The target is an autophagy-related protein from Amblyomma.

Target sequence: MSTAEARSFKEQRSLASRKEEVTSIRRRFPSKVPVIVERYAKEKNLPLLDKTKFLVPQELTMSQFVSIVRNRLQISACQSFYLLVDNRSMANLSKTLSDVYAECHDEDGFLYITYASQEMFGV

Starting nanobody, numbered sequentially along the chain: EVQLQASGGGLVQAGGSLRLSCAASRSIKFALTVGWYRQAPGKQRELVASIDILDKTDYPDSVKGRFAISRDNAENTVYLQMNSLKPEDTAVYYCNTQLSIDDEFWGQGTQVTVSS

A model of the two together, with the target as the first chain:
């Protein structure tokens, strides 16, 4: 058995450890949003990010964040790319990270965002 | 990985100006923040100026109105314009870029000395 699949951030860290980290981040950077960005588990066409934790301005739009992640992945402009929150594609990319955080953050205080090459409908 | 090269420090009289430069080895266009910090002997390192990906700047009150951070993404360079310098601004100045929380890079310091 030799799967190359990396363990997720939640699988690597306890809930207590993740909460403590968010508390420290929020204290130091109250105007930033702590975000975990991971590849969709079934994704076959996009590379892994080597660094998954982002500290982003709360005013940044989801559209702008797509551009940041695309740039970090160094994928071509022709490659399909979607950000998913709660396992669904974002319908309104003009929302800010602050808005998405308020609606969708995890109990640990991170906002979890997944990227995929295909739009997702409740898989 | 990003290598940062800070320059432009030196000796200046109180009331004078200096411009620090920080050249990055790779594009900083999508860096989440870039910034300048300083550390005087026996003191903790403190933020002096930051600029985020939306070009929003932040300064502590001790330098607000006197210091200005800017960046030139085409040249991969960050600048700190320091005006109305005071002896208490004497420190080693470090530049920093943060691509993500776990992906932070520091330049070597440049000494700024402000004499009366």
């Amino acid at each position: 058995m030799s799967t190359a699949e990396a363990r997720s951030f939640k699988e690597q860290r306890s809930l207590a450890s993740r909460k403590e980290e968010v508390t420290s981040i929020r204290r130091r950077f109250p105007s930033k949003v702590p975000v975990i960005v991971e590849r969709y588990a079934k994704e076959k066409n996009l590379p892994l990010l080597d660094k998954t934790k982002f500290l982003v301005p709360q005013e940044l739009t989801m559209s702008q964040f797509v551009s940041i992640v695309r740039n970090r992945l160094q994928i071509s402009a022709c490659q399909s790319f979607y950000l998913l929150v709660d396992n669904r594609s974002m319908a309104n990319l003009s929302k800010t990270l602050s808005d998405v955080y308020a609606e969708c953050h995890d109990e640990d205080g991170f906002l979890y965002i997944t990227y995929a090459s295909q739009e997702m409908f409740g898989v | 990985e990003v290598q940062l090269q800070a320059s432009g420090g030196g000796l200046v009289q109180a009331g004078g100006s200096l411009r620090l430069s920080c050249a990055a080895s790779r594009s900083i266009k999508f860096a989440l923040t870039v910034g300048w910090y300083r550390q005087a002997p026996g003191k903790q390192r403190e933020l002096v100026a930051s600029i985020d990906i939306l070009d929003k700047t932040d300064y502590p009150d001790s330098v607000k109105g006197r210091f200005a951070i800017s960046r030139d993404n085409a040249e991969n360079t960050v600048y700190l314009q320091m005006n109305s310098l005071k002896p208490e601004d004497t420190a080693v100045y470090y530049c920093n870029t943060q691509l993500s929380i776990d992906d932070e890079f520091w330049g070597q310091g440049t000494q700024v000395t402000v004499s009366s």

Every structure and outcome here is computed, and no affinity has been measured.

Trial 1 makes the substitution I101E in the binder's CDR3, and my read of the prediction is that affinity probably changes little. Isoleucine forms a backbone-to-backbone hydrogen bond with target K53 and lies against target K53, F54 and L55. Glutamate keeps all of this, which suggests that the main chain matters more here than a hydrophobic side chain. The starting design remains the baseline, our best design so far.

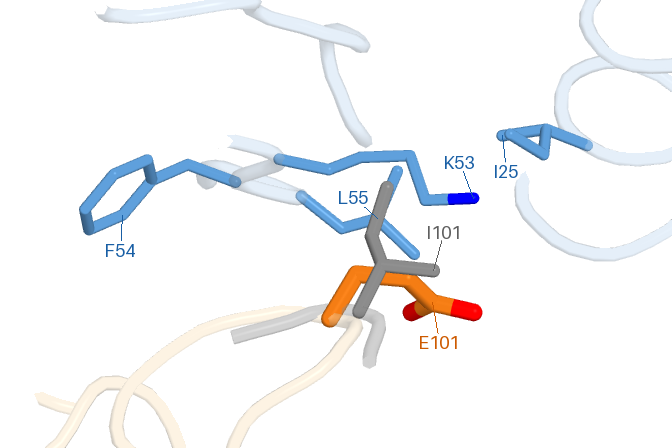
I101E beside target K53, F54 and L55, with the old side chain in gray, the new one in orange and the target in blue. The close-ups each come from a single predicted structure, whose polar contacts are dashed; the discussion ignores those that don't recur across predictions.

Trial 2 pairs D52R in CDR2 with S100D in CDR3, and against the baseline it is predicted to be worse. Binder D52 forms a salt bridge with target K32 and touches target P57, while binder S100 hydrogen-bonds to the backbone of target K53. The variant has no reliable placement on the target. An arginine facing a lysine could be repulsive, but we cannot separate the two substitutions, and neither is kept.

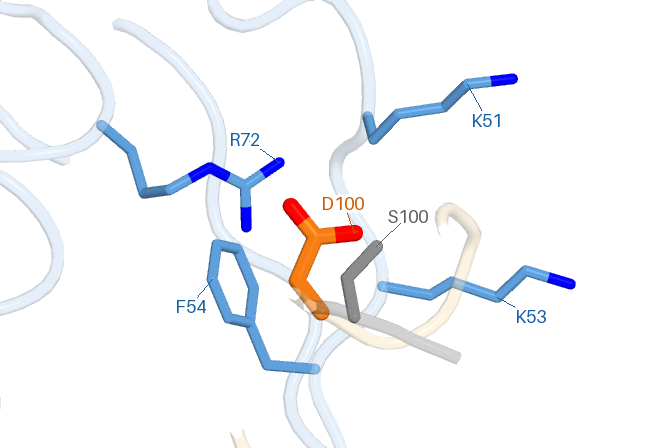
S100D laid onto the earlier design's pose, near target K51, K53, F54 and R72.

In trial 3 we examine D52I alone, and the result is a predicted loss in binding. Again no dependable pose emerges. Isoleucine cannot pair with the charge of target K32, so losing that salt bridge is a plausible cause. The aspartate stays.

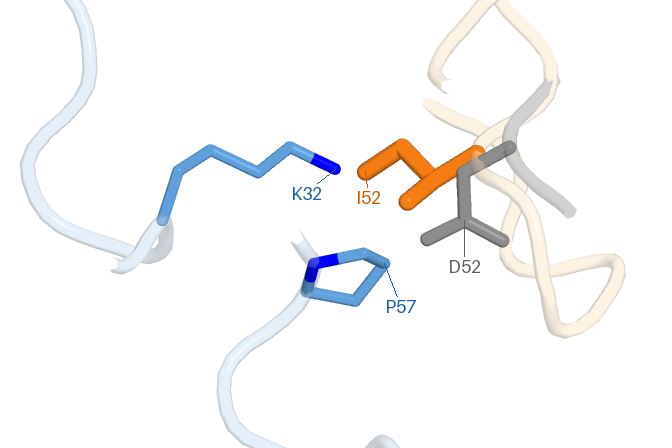
D52I laid onto the earlier design's pose, with target K32 and P57.

After F30L and L32M, both in CDR1, predicted binding in trial 4 remains comparable. At binder position 30, phenylalanine touches target I68 and N71, whereas the smaller leucine reaches only N71. At position 32, methionine keeps leucine's contacts with target F54 and V56 but trades I68 for L55. This largely hydrophobic surface seems to tolerate the reshuffle, and the baseline stands.

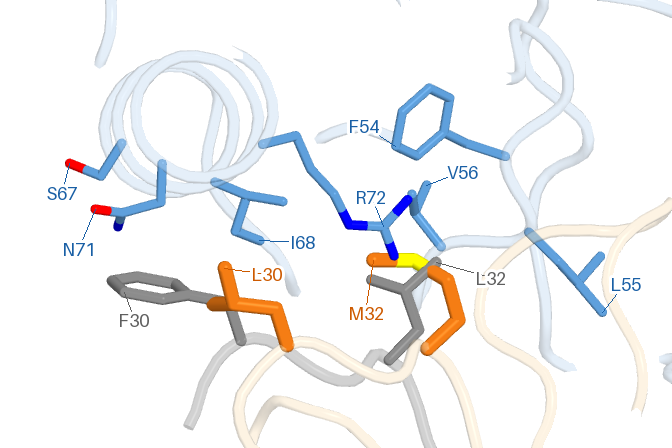
F30L and L32M among target F54, L55, V56, I68 and N71.

With D52E in trial 5, the modelled interaction is undermined. Glutamate keeps the negative charge that pairs with target K32 and adds just one methylene, yet the complex no longer settles into a convincing pose. I infer that the position needs aspartate's short reach as well as its charge, and D52 is retained.

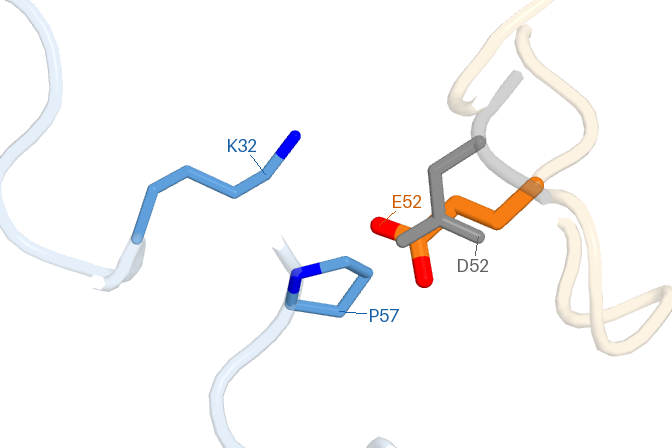
D52E next to target K32 and P57.

Trial 6 brings Q98E in CDR3, and the prediction points to a gain in affinity. Neither glutamine nor glutamate touches the target consistently, and some contacts elsewhere disappear, including the hydrogen bond from binder S100 to target K53. The contacts do not explain the gain, though extra negative charge may suit a surface bearing target K51, K53 and R72. Q98E enters the baseline.

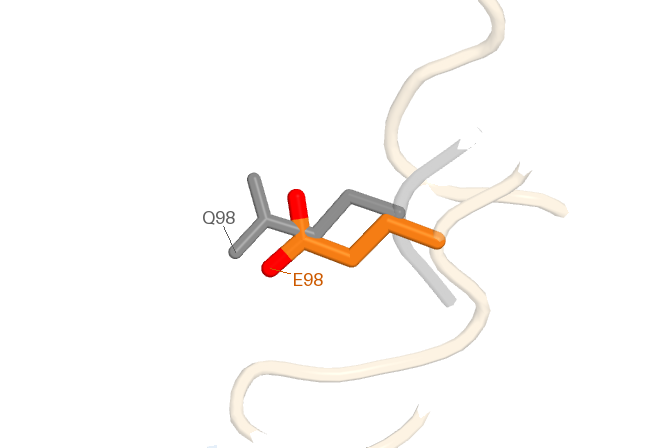
Q98E, with no target residue close enough to be drawn.

Set against this new baseline, L54I in trial 7 is computed to be about equivalent. This CDR2 leucine rests on target P57, E59 and L60. Isoleucine, which branches closer to the backbone, keeps P57 and E59 but loses L60, apparently at little cost. We stay with leucine.

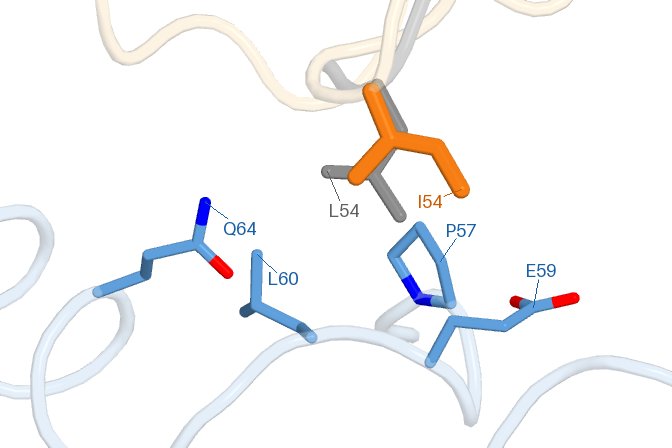
L54I alongside target P57, E59 and L60.

Trial 8 tests D103M in CDR3, and expected binding is on a par with the baseline. The aspartate has mixed surroundings: it makes a salt bridge with target R72 and touches target K51, but sits near the like charge of target D50. Methionine keeps only the K51 contact. Giving up an attraction and a repulsion together may roughly cancel out, and the substitution is set aside.

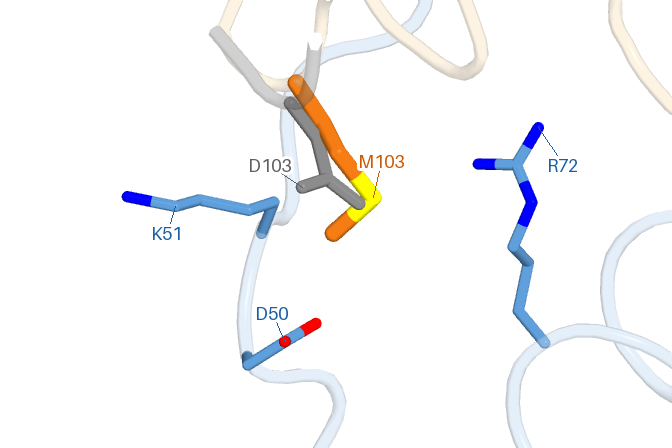
D103M with target D50, K51 and R72.

After A31I in trial 9, predicted binding improves. Neither side chain at this CDR1 position makes a lasting contact with the target, so the interface offers no direct explanation. The bulkier residue might help shape the loop, but that is conjecture. A31I joins Q98E in the baseline.

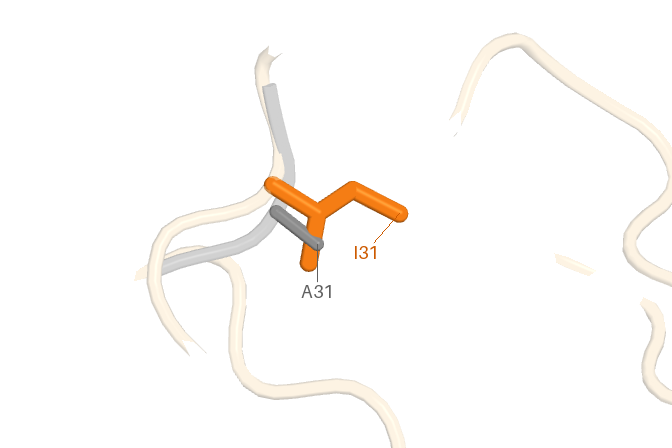
A31I, with no target residue near enough to show.

With L32F in trial 10, the predicted interaction is severely undermined. In the current baseline, this leucine only grazes target F54, L55, P57 and I68. Phenylalanine presses against target F54, V56, P57, F65 and I68, which looks like a better fit. But CDR2 suffers: binder D52 loses its salt bridge to target K32, and binder I53 and L54 come away from target P57. The ring may be filling its hydrophobic patch at the expense of the neighboring loop. We keep the baseline.

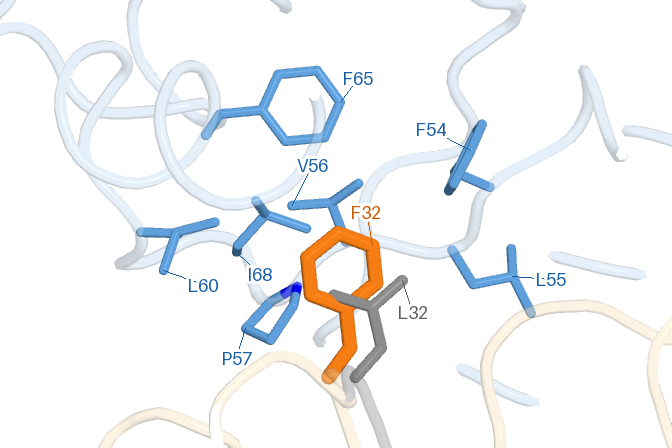
L32F among target F54, V56, P57, F65 and I68.

For T33V in trial 11, I read the prediction as no real difference. This CDR1 threonine just brushes target K32. Valine, with a methyl in place of the hydroxyl, sits more firmly against it, and binder L32 gains contact with target V56 and I68. Meanwhile, binder I101 loses its backbone hydrogen bond to target K53. These changes may offset each other, and T33V is not carried forward.

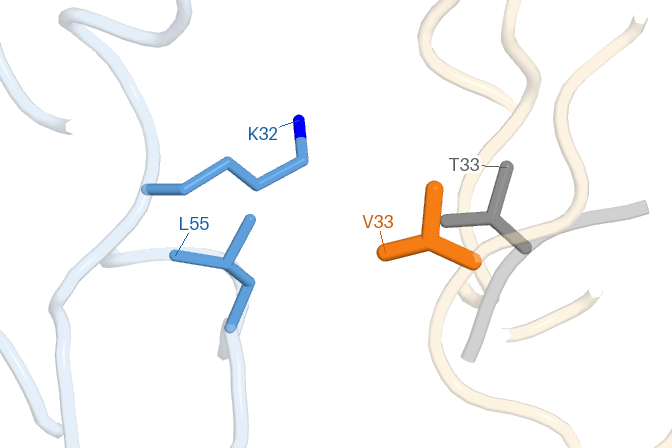
T33V near target K32 and L55.

Trial 12 combines L32F with K56H in CDR2, and is computed to be level with the baseline. The pose shifts, and the ring, replacing a loosely placed leucine, meets target F54, V56, L60, F65 and I68. Histidine, like the lysine before it, only skims target E59, and now also skims target K32. Binder F30 gains a backbone hydrogen bond to target R72, while binder I101 loses its bond to target K53. Since L32F alone does much worse, K56H appears to compensate, perhaps by permitting the new pose. The baseline is unchanged.

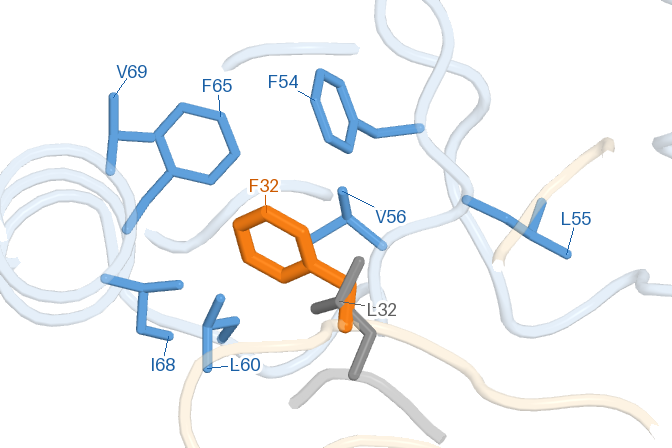
L32F with target F54, V56, L60, F65 and I68.

Trial 13 examines L32F together with T57I in CDR2, and the result is a large predicted loss. Binder T57 has no regular contact with the target, and the variant gives no trustworthy pose to inspect. L32F fares similarly alone, so we can say only that T57I does not rescue it. Both are dropped.

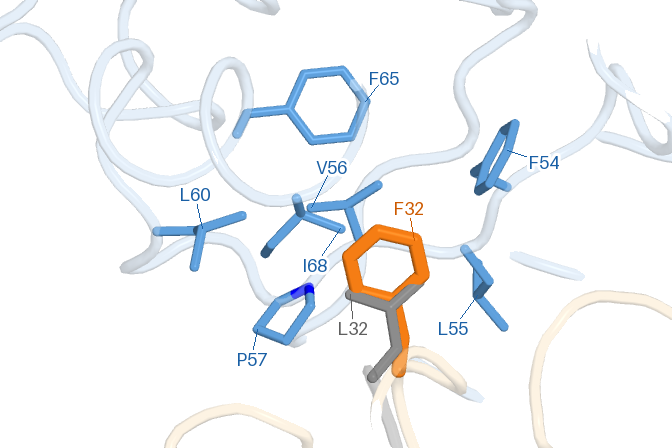
L32F near target F54, V56, P57, F65 and I68.

After L32F and T33I together in trial 14, predicted binding improves. The pose shifts, and where leucine made glancing contacts, phenylalanine nestles among target F54, V56, P57, L60, F65 and I68. Isoleucine lies against target K32, which threonine hardly reached, and probably suits the hydrocarbon stem of that lysine. Binder F30 gains a backbone hydrogen bond to target R72 and framework L47 meets target F29, although binder I101 loses its backbone bond to target K53.

Comparison with L32F alone shows that T33I turns a large loss into a gain, perhaps by supporting a pose that accommodates the ring. T33I is untested alone, so the credit goes to the pair, and both enter the baseline.

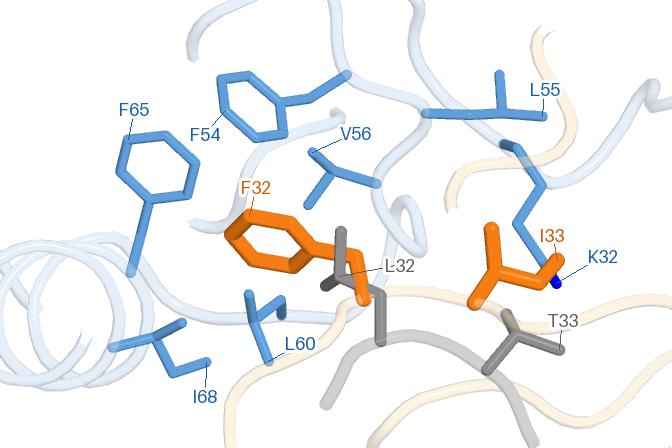
L32F and T33I with target K32, F54, V56, L60, F65 and I68.

With I33S in trial 15, the modelled interaction is weakened. The small, polar serine gives up isoleucine's packing against target K32 and only brushes target L55. A new hydrogen bond from binder T97 to target K51 does not make up the difference. This supports the idea that F32 needs a sizable hydrophobic neighbor, and I33 stays.

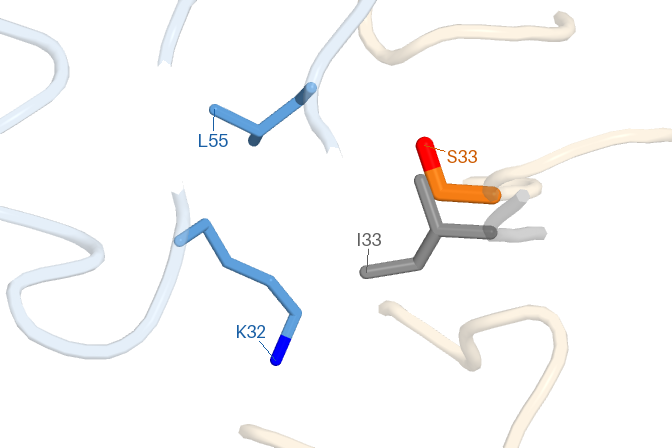
I33S beside target K32 and L55.

Trial 16 makes K29R in CDR1, and the prediction suggests essentially unchanged affinity. Both side chains are positive and neither engages the target steadily, so there is little reason to expect a difference. We keep the lysine.

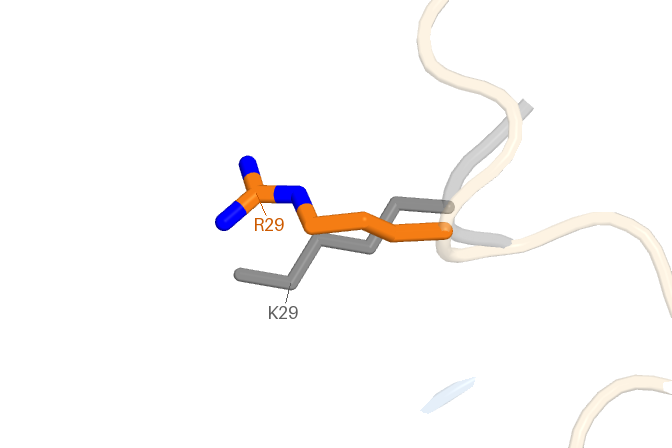
K29R, with no target residue close enough to appear.

Trial 17 couples K29R with D55G in CDR2, and computed binding is about equal to the baseline. Neither position holds a stable target contact before or after. Removing this aspartate's side chain seems to matter little, and neither substitution is adopted.

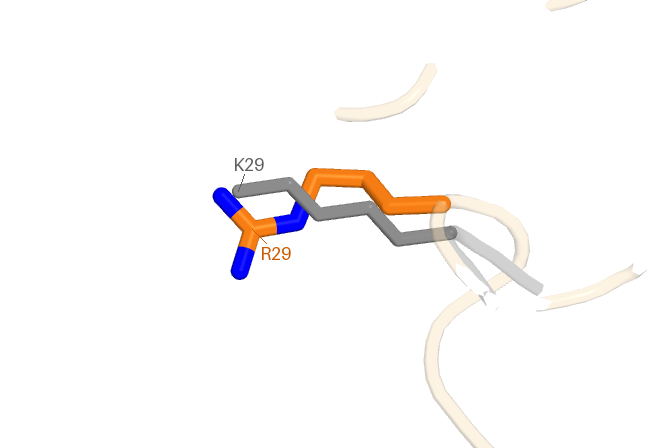
K29R, drawn without target residues because none is close enough.

The best design overall is therefore the one from trial 14, carrying A31I, L32F, T33I and Q98E. It is predicted to bind far better than the start, with moderate confidence in the modelled interface.

Final sequence: EVQLQASGGGLVQAGGSLRLSCAASRSIKFIFIVGWYRQAPGKQRELVASIDILDKTDYPDSVKGRFAISRDNAENTVYLQMNSLKPEDTAVYYCNTELSIDDEFWGQGTQVTVSS

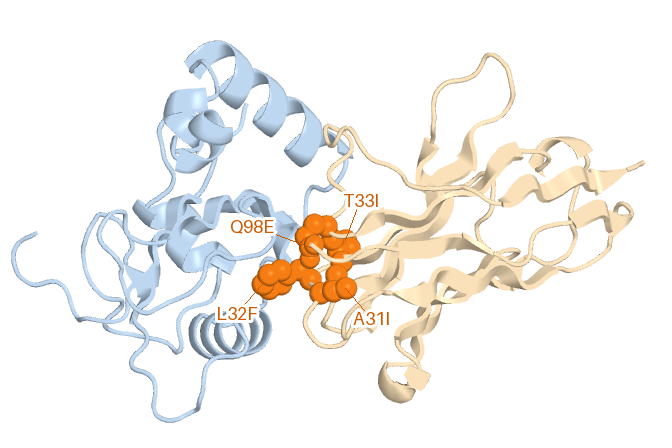
The whole final complex, with the target in pale blue, the binder in pale orange and side chains that differ from the start as orange spheres.

So what does this target want? The predictions favor an aromatic ring at binder position 32, filling the hydrophobic patch around target F54, V56, L60, F65 and I68, provided it comes with a suitable partner such as isoleucine at 33 against target K32. Binder F30, I53 and L54 extend the hydrophobic contact over target I68, P57 and L60, with some tolerance for swaps at 30 and 54. Isoleucine is also favored at 31, for reasons the contacts do not reveal.

Around that patch, the predictions favor acidic residues facing the target's positive charges. Binder D52 pairs with target K32, and in the final model binder E98 reaches target R72, while binder D102 and D103 pair with target K53 and K51. Of these, D103 appears replaceable, at least in the earlier pose. The predictions argue against replacing D52, even with glutamate, against putting a small polar residue at 33 beside F32, and against enlarging position 32 on its own just because it adds contacts.